The target was an EthD domain-containing protein from leotiomyceta.

Target sequence, numbered sequentially: MGKSQGLFSVTISAKRKPGMDEDAYHKYISETHAGHLKHLLVEKKIVDYTMDIENLFPNLPSINRSPYDAFVTIVFRNIEDYVSVKNDPHYMSVVNPDHGNFADGPSTMMSFGWFEKHVADGKLVEG

Starting nanobody, also numbered sequentially rather than by an antibody scheme: QVQLQESGGGLVQAGGSLRLSCAASGNFSRIVYMGWYRQAPGKERELVAGITNDGSTTYADSVKGRFTISRDNAKNTVYLQMNSLKPEDTAVYYCAVVDNENPLGPFSKYYWGQGTQVTVSS

Backbone model:
Amino acid sequence: MGKSQGLFSVTISAKRKPGMDEDAYHKYISETHAGHLKHLLVEKKIVDYTMDIENLFPNLPSINRSPYDAFVTIVFRNIEDYVSVKNDPHYMSVVNPDHGNFADGPSTMMSFGWFEKHVADGKLVEG
Amino acid sequence: QVQLQESGGGLVQAGGSLRLSCAASGNFSRIVYMGWYRQAPGKERELVAGITNDGSTTYADSVKGRFTISRDNAKNTVYLQMNSLKPEDTAVYYCAVVDNENPLGPFSKYYWGQGTQVTVSS
């Protein structure tokens, strides 16, 4: 297993739609939005689709908290696979318009990077 | 700016047919997606049918076999042929388009029509 691992990712840093309840947001993105997208991701050979959703441990002292409500990461081996998701008719017709139900579009940030696993499922990634 | 002109709505009896059309005009580079959505009173807007610039289509399960989406590239126009109409199809129908977006960007910007009423009487 190579250390570059041949993996890339996009991470979306997102805020919830103004006025949306935090628990409603969590439920919506985890169940409804992910439900619209995850099968397409499998079809297009996406490697991984994860969400980090705030606000676990809201009372921890002495930490600087991110201003975002969620971080969504999509991992792929080829940029063409990711592009094929974004250009798919299901994405265009269902997934993309669904963002208007929960996301604050103008505040959304994107990062593209090399993705590496060093520990997976509690085990060292063997190289 | 993209402007959308919807037409073809109206009142029809159950079992009848209607053909909606939506023409895109204005300042755009390439329309990559056109779709039809509908909203009945007290319900959320839902997909009816969509078509990408390569001709690939998507349909809601509730309309498969009854509705057909198509496009005329020369006119930048999308059509929705609605056959075997049911009272449950009663809604305001909206056209939506996406102008050429960078697929590596965040959310695509959708341009929406003002809607055309379809009413199916029993």

All structures and binding effects described here were predicted by computation, and none was measured.

The first round made the swaps Val98Ala/Asn100Gln in the binder's CDR3, and the pair was predicted to strengthen binding. Position 98 had no stable contact with the target before or after, while the longer Gln100 just reached the target's Asn87. The binder's Pro106 also came against target Thr108, although its Pro103 lost a backbone hydrogen bond to target Lys86. These small shifts did not clearly explain the gain. The variant became the incumbent, the design on which further swaps were made.

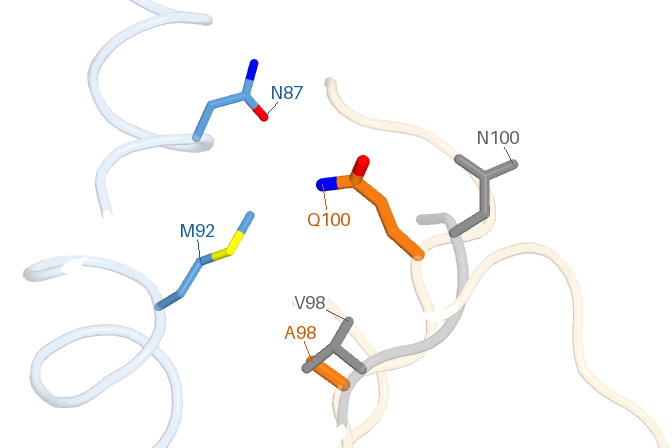
Val98Ala/Asn100Gln near target Asn87 and Met92, with old side chains in gray, new ones in orange and target residues in blue. Each close-up shows one of several predicted models, with close polar atoms joined by dashes; only those that persist from model to model count as bonds in the text.

Val32Leu/Thr52Phe, in CDR1 and CDR2, ranked about level with the incumbent and was not kept. The phenyl ring at 52 added the target's Met92 to an existing contact with Pro89, but Leu32 only grazed Met92, where valine had packed against it. The binder's Ser56 also left Pro89. Despite new contacts elsewhere, the larger side chains may mostly have redistributed the packing on this helical surface.

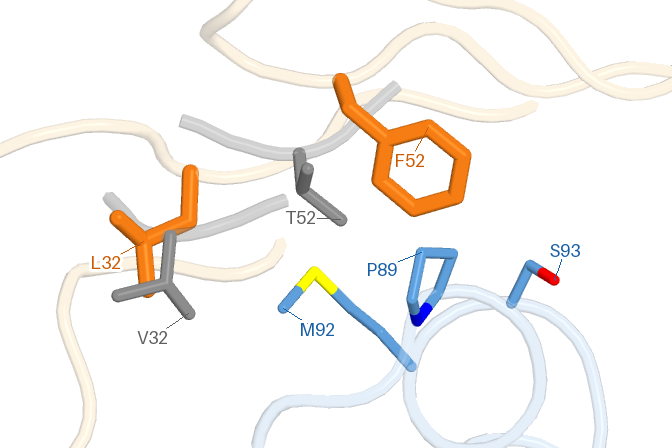
Val32Leu/Thr52Phe beside target Pro89, Met92 and Ser93.

With Tyr33Pro/Ser108Lys, computed binding went down sharply, and the complex could no longer be modelled with confidence. In CDR1, Tyr33 had lain against the target's Met92 and Ser93, while Ser108 in CDR3 had lightly touched target Asn96. Proline removes the aromatic face and constrains the backbone, and lysine puts a long, charged chain in place of a small one. Either could have been responsible.

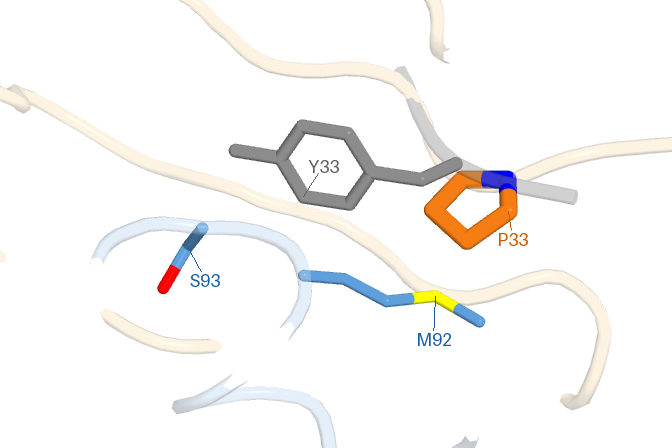
Tyr33Pro laid onto the earlier design's pose, with target Met92 and Ser93.

The next round, Tyr33Ile/Pro106Asp, ranked far worse and gave no reliable binding geometry. Besides losing the ring over target Met92 and Ser93, it replaced a CDR3 proline that had rested on target Thr108 and Met110. A carboxylate is costly to bury against methionine, so the aspartate may have added to any harm from the isoleucine.

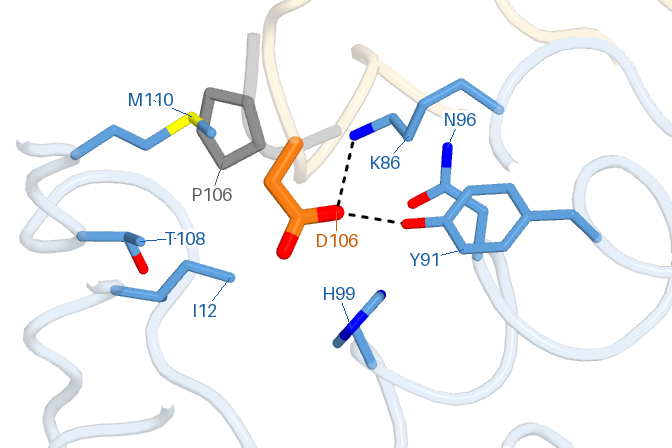
Pro106Asp among target Ile12, Lys86, Tyr91, Asn96, His99, Thr108 and Met110.

Tyr33Arg/Tyr110Trp was expected to reduce affinity greatly, with the binder's placement again uncertain. Its Tyr110, in CDR3, had hydrogen-bonded to the backbone of target Met92 and packed against Asn96 and Pro97. Tryptophan is bulkier and lacks that hydroxyl, while arginine at 33 would bring charge to an uncharged patch. Both swaps disturbed contacts with the same helical stretch, and their effects could not be separated.

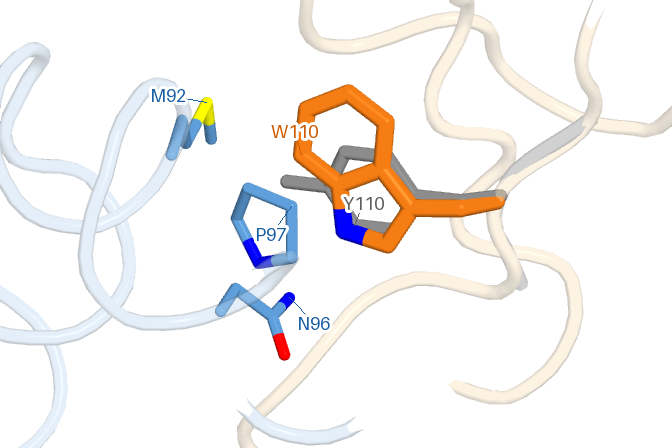
Tyr110Trp laid onto the earlier design's pose, with target Met92, Asn96 and Pro97.

In CDR2, Ser56Lys/Thr58Val was expected to help, and it became the new incumbent. Lys56 stayed against the target's Pro89, as serine had. Thr58 had only skimmed Pro89 and Ser93, whereas Val58 settled onto Pro89. Valine has nearly the shape of threonine, with a methyl in place of the hydroxyl, which plausibly suited the nonpolar proline ring. The methylenes of lysine may also have contributed.

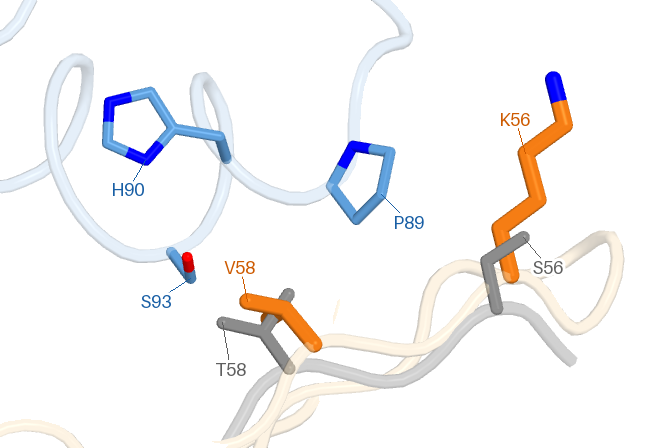
Ser56Lys/Thr58Val beside target Pro89, His90 and Ser93.

Computed binding hardly moved with the CDR3 pair Gly105Asn/Tyr110Gln, so the incumbent stood. Asn105 preserved glycine's backbone hydrogen bond to target Lys86 and added packing on Met110. Gln110 gave up tyrosine's bond to the target's Met92 backbone for one to Asn96, and still lay against Pro97. The loop also formed backbone bonds to target Tyr82 and Tyr91 while shedding some packing, so gains and losses may have cancelled.

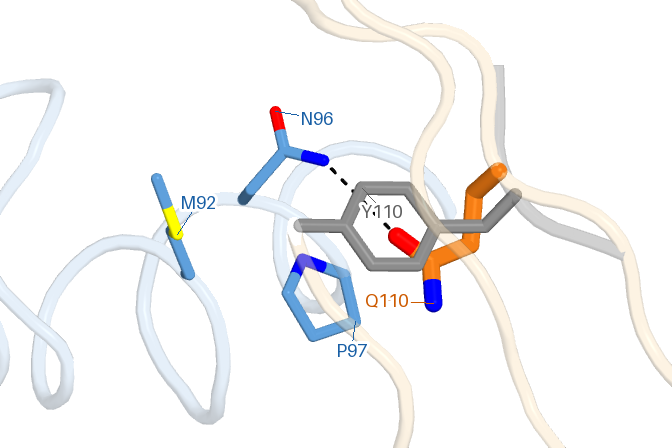
Tyr110Gln with target Met92, Asn96 and Pro97.

Tyr33Trp/Gly105Arg was predicted to weaken binding. Trp33 still covered the target's Met92 and Ser93, and Arg105 kept the backbone bond to target Lys86. The binder's Thr52 lost touch with Met92, but CDR3 gained contacts, so the contacts alone did not account for the decline. The larger indole may have fitted less well, or arginine may have been unwelcome near a lysine.

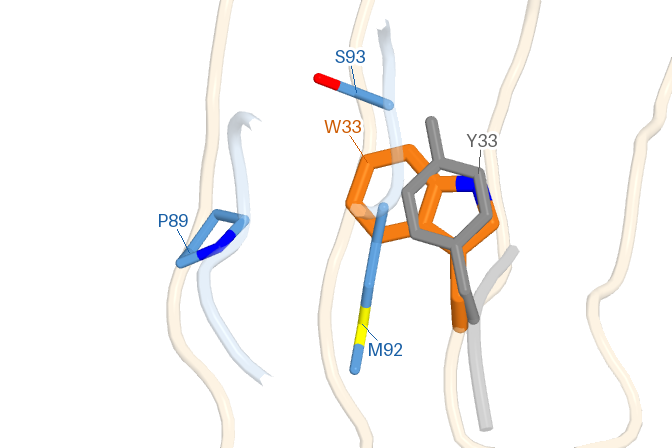
Tyr33Trp against target Pro89, Met92 and Ser93.

The round that tried Gly105Phe/Phe107Asn left predicted affinity essentially unchanged and was set aside. Position 105 lost its backbone bond to target Lys86, and Asn107 gave up the packing that phenylalanine had made on the target's His99 and Gly105. Neither new residue held a lasting contact. The even result was unexplained, but it suggested that this part of CDR3 was forgiving.

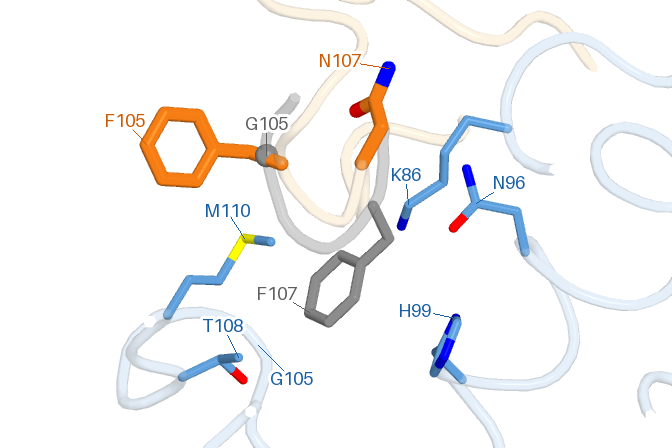
Gly105Phe/Phe107Asn among target Lys86, Asn96, His99, Gly105, Thr108 and Met110.

Ser108Pro/Tyr110Gln was expected to enhance affinity and took over as the incumbent. Where serine had only brushed the target's Asn96, Pro108 packed against Met92 and Asn96 and made a backbone hydrogen bond to the latter. Gln110 again bonded to Asn96 and lay on Pro97, which the binder's framework Trp112 now reached too. The binder's Pro103 regained its bond to target Lys86, and its Leu104 met target Phe112. Because Tyr110Gln had brought no net gain alongside Gly105Asn, the proline was the likelier contributor, perhaps by stiffening the loop as well as adding nonpolar surface. It was not tested alone, however.

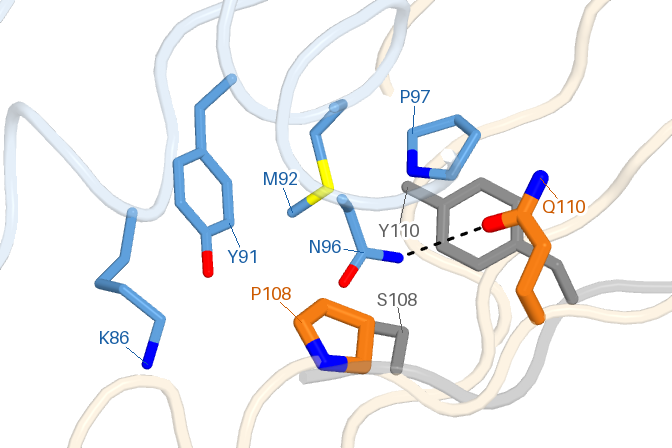
Ser108Pro/Tyr110Gln with target Lys86, Tyr91, Met92, Asn96 and Pro97.

Tyr33Glu/Pro108Gly was expected to hurt badly, and no dependable model of the complex emerged. Both original residues had packed against the target's Met92. Glutamate offered that nonpolar side chain a charge in place of a ring, and glycine removed the proline's packing surface and probably loosened CDR3.

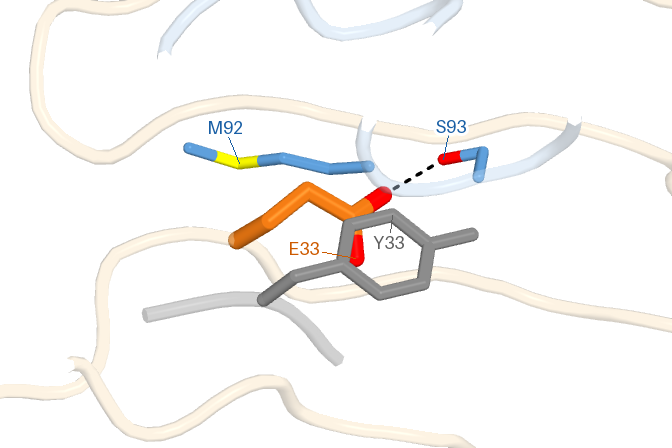
Tyr33Glu beside target Met92 and Ser93.

Tyr33Phe/Gly105Asn ranked worse than the incumbent. Phe33 retained the packing on target Met92 and Ser93. Asn105 touched target Met110 but this time lost the backbone bond to Lys86, and the binder's Trp112 left target Pro97, though the loop again bonded to Tyr82 and Tyr91. Asn105 had been tolerated in another pairing, which cast some suspicion on the missing tyrosine hydroxyl, although no hydrogen bond had been seen for it.

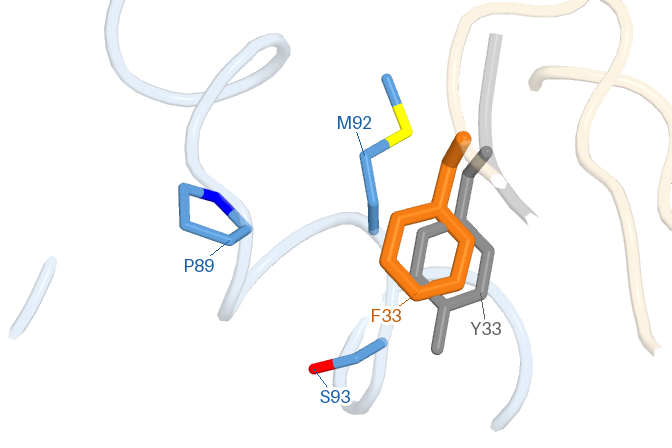
Tyr33Phe with target Pro89, Met92 and Ser93.

Computed binding also fell with Tyr33Phe/Pro103Tyr. The ring at 33 again kept its contacts. In CDR3, Pro103 had packed on the target's Val83 and hydrogen-bonded through its backbone to Lys86, whereas Tyr103 made only glancing contact with Lys86, and the binder's Pro106 took up a bond to that lysine. A compact proline may have fitted this helix better, but Phe33 was common to both declines and could equally have been the cause.

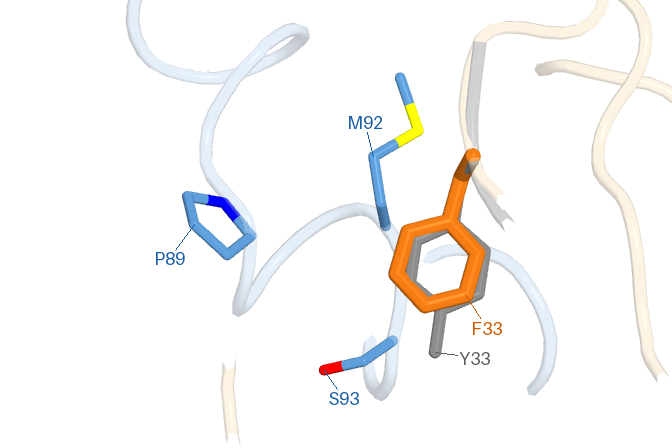
Tyr33Phe in this pairing, near target Pro89, Met92 and Ser93.

For Tyr33Val/Phe107Ile, the prediction was weaker binding. The short valine reached target Met92 but no longer Ser93, while Ile107 stayed on target His99 as phenylalanine had. Farther away, the binder's Leu104 came off target Ile79 and Phe112, and its Pro103 lost the bond to Lys86. Since position 107 had earlier lost its ring without a net penalty, the valine seemed the more probable cause.

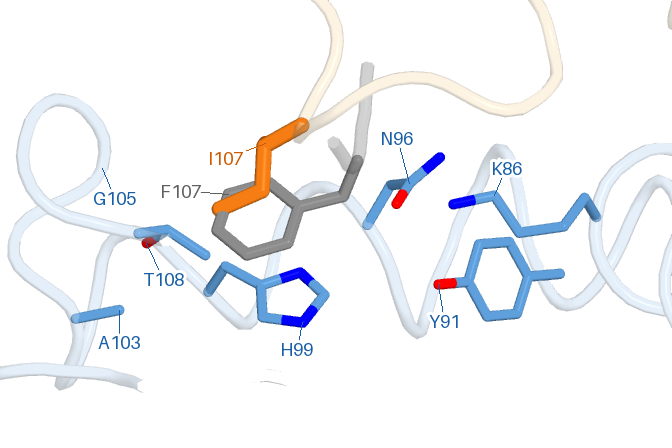
Phe107Ile among target Lys86, Tyr91, Asn96, His99, Ala103, Gly105 and Thr108.

Arg30Ser/Gln110Thr was expected neither to help nor to hurt, and the incumbent remained. Position 30, in CDR1, had no persistent target contact with either residue. Thr110 kept the hydrogen bond to target Asn96 but no longer packed on Pro97. The binder's Trp112 also left Pro97, and its Thr52 replaced Pro108 against target Met92. A shorter polar side chain apparently sufficed at 110.

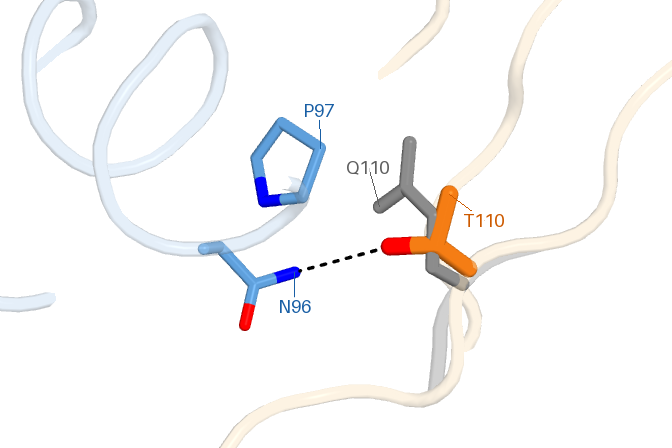
Gln110Thr with target Asn96 and Pro97.

Lys56Gln/Phe107Trp ranked about the same as the incumbent and was not adopted. Gln56 lay on the target's Pro89 just as lysine had, suggesting that the positive charge was dispensable. Trp107 spread beyond target His99 to Ile12, Ala103 and Thr108, yet the broader contact brought the pair no predicted advantage.

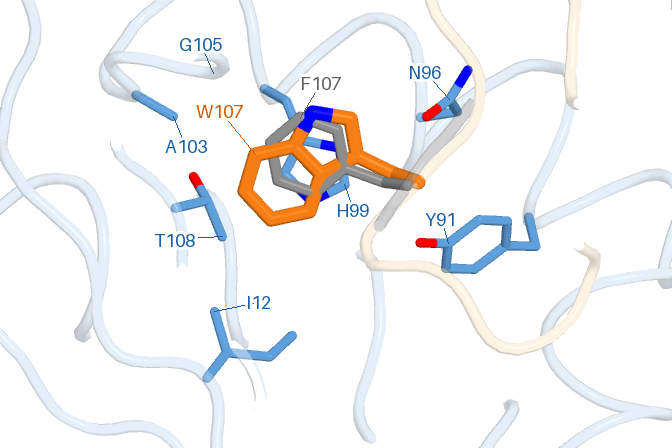
Phe107Trp among target Ile12, Tyr91, Asn96, His99, Ala103, Gly105 and Thr108.

Pro106Val/Pro108Arg was predicted to reduce affinity. Val106 extended its packing from target Met110 to Ile12 and Thr108 and made a backbone bond to Tyr91. Arg108 kept the backbone bond to target Asn96 and hydrogen-bonded to Asn87 and the Lys86 backbone, but it lost proline's packing on Met92 and Asn96. The binder's Trp112 slipped off target Pro97 as well. The new contacts may not have repaid the lost packing and the flexibility that came with removing both prolines.

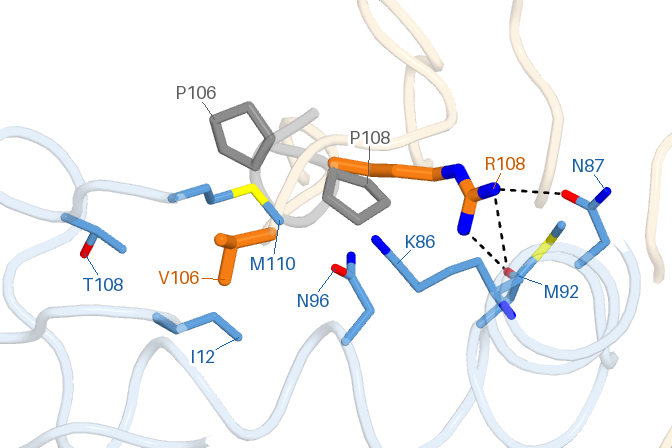
Pro106Val/Pro108Arg with target Ile12, Lys86, Asn87, Met92, Asn96, Thr108 and Met110.

The best design overall therefore combined Val98Ala/Asn100Gln, Ser56Lys/Thr58Val and Ser108Pro/Tyr110Gln. It ranked far better than the starting nanobody, and its interface was modelled with confidence.

Its sequence: QVQLQESGGGLVQAGGSLRLSCAASGNFSRIVYMGWYRQAPGKERELVAGITNDGKTVYADSVKGRFTISRDNAKNTVYLQMNSLKPEDTAVYYCAVADQENPLGPFPKQYWGQGTQVTVSS

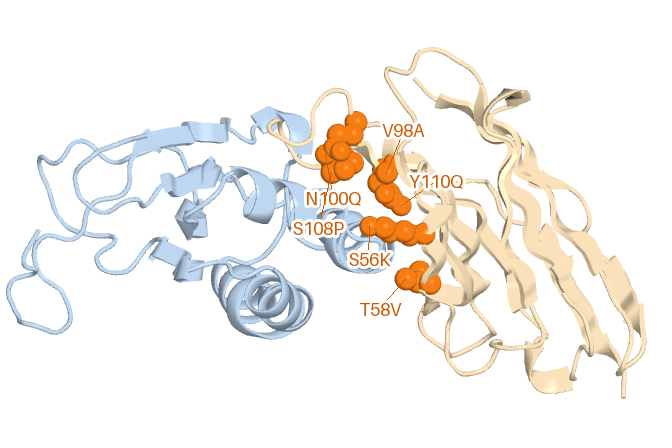
The whole final complex, with the target in pale blue, the binder in pale orange and side chains that differ from the start as orange spheres.

On this target, the predictions favored close, largely nonpolar coverage of the helical surface from Pro89 to Pro97. The binder's Tyr33 lay on target Met92 and Ser93, supported by Val32 and by framework Tyr37 and Leu47. Every variant that replaced Tyr33 ranked worse, even with another aromatic, although each carried a second swap. Around target Pro89, the favored CDR2 had valine at 58, with either lysine or glutamine acceptable at 56. At target Asn96, the favored pairing was proline at binder position 108 and a polar hydrogen-bonding side chain, glutamine or threonine, at 110.

The rest of CDR3 held the adjoining surface, with Pro103 on target Val83 and Lys86, the nonpolar Leu104 on Ile79, Tyr82 and Phe112, and Pro106 on Met110. Binder positions 105 and 107 tolerated variety without rewarding extra bulk. The predictions argued against replacing Tyr33, and against trading the prolines at 103, 106 and 108 for charged, bulky or more flexible residues, even where doing so added contacts.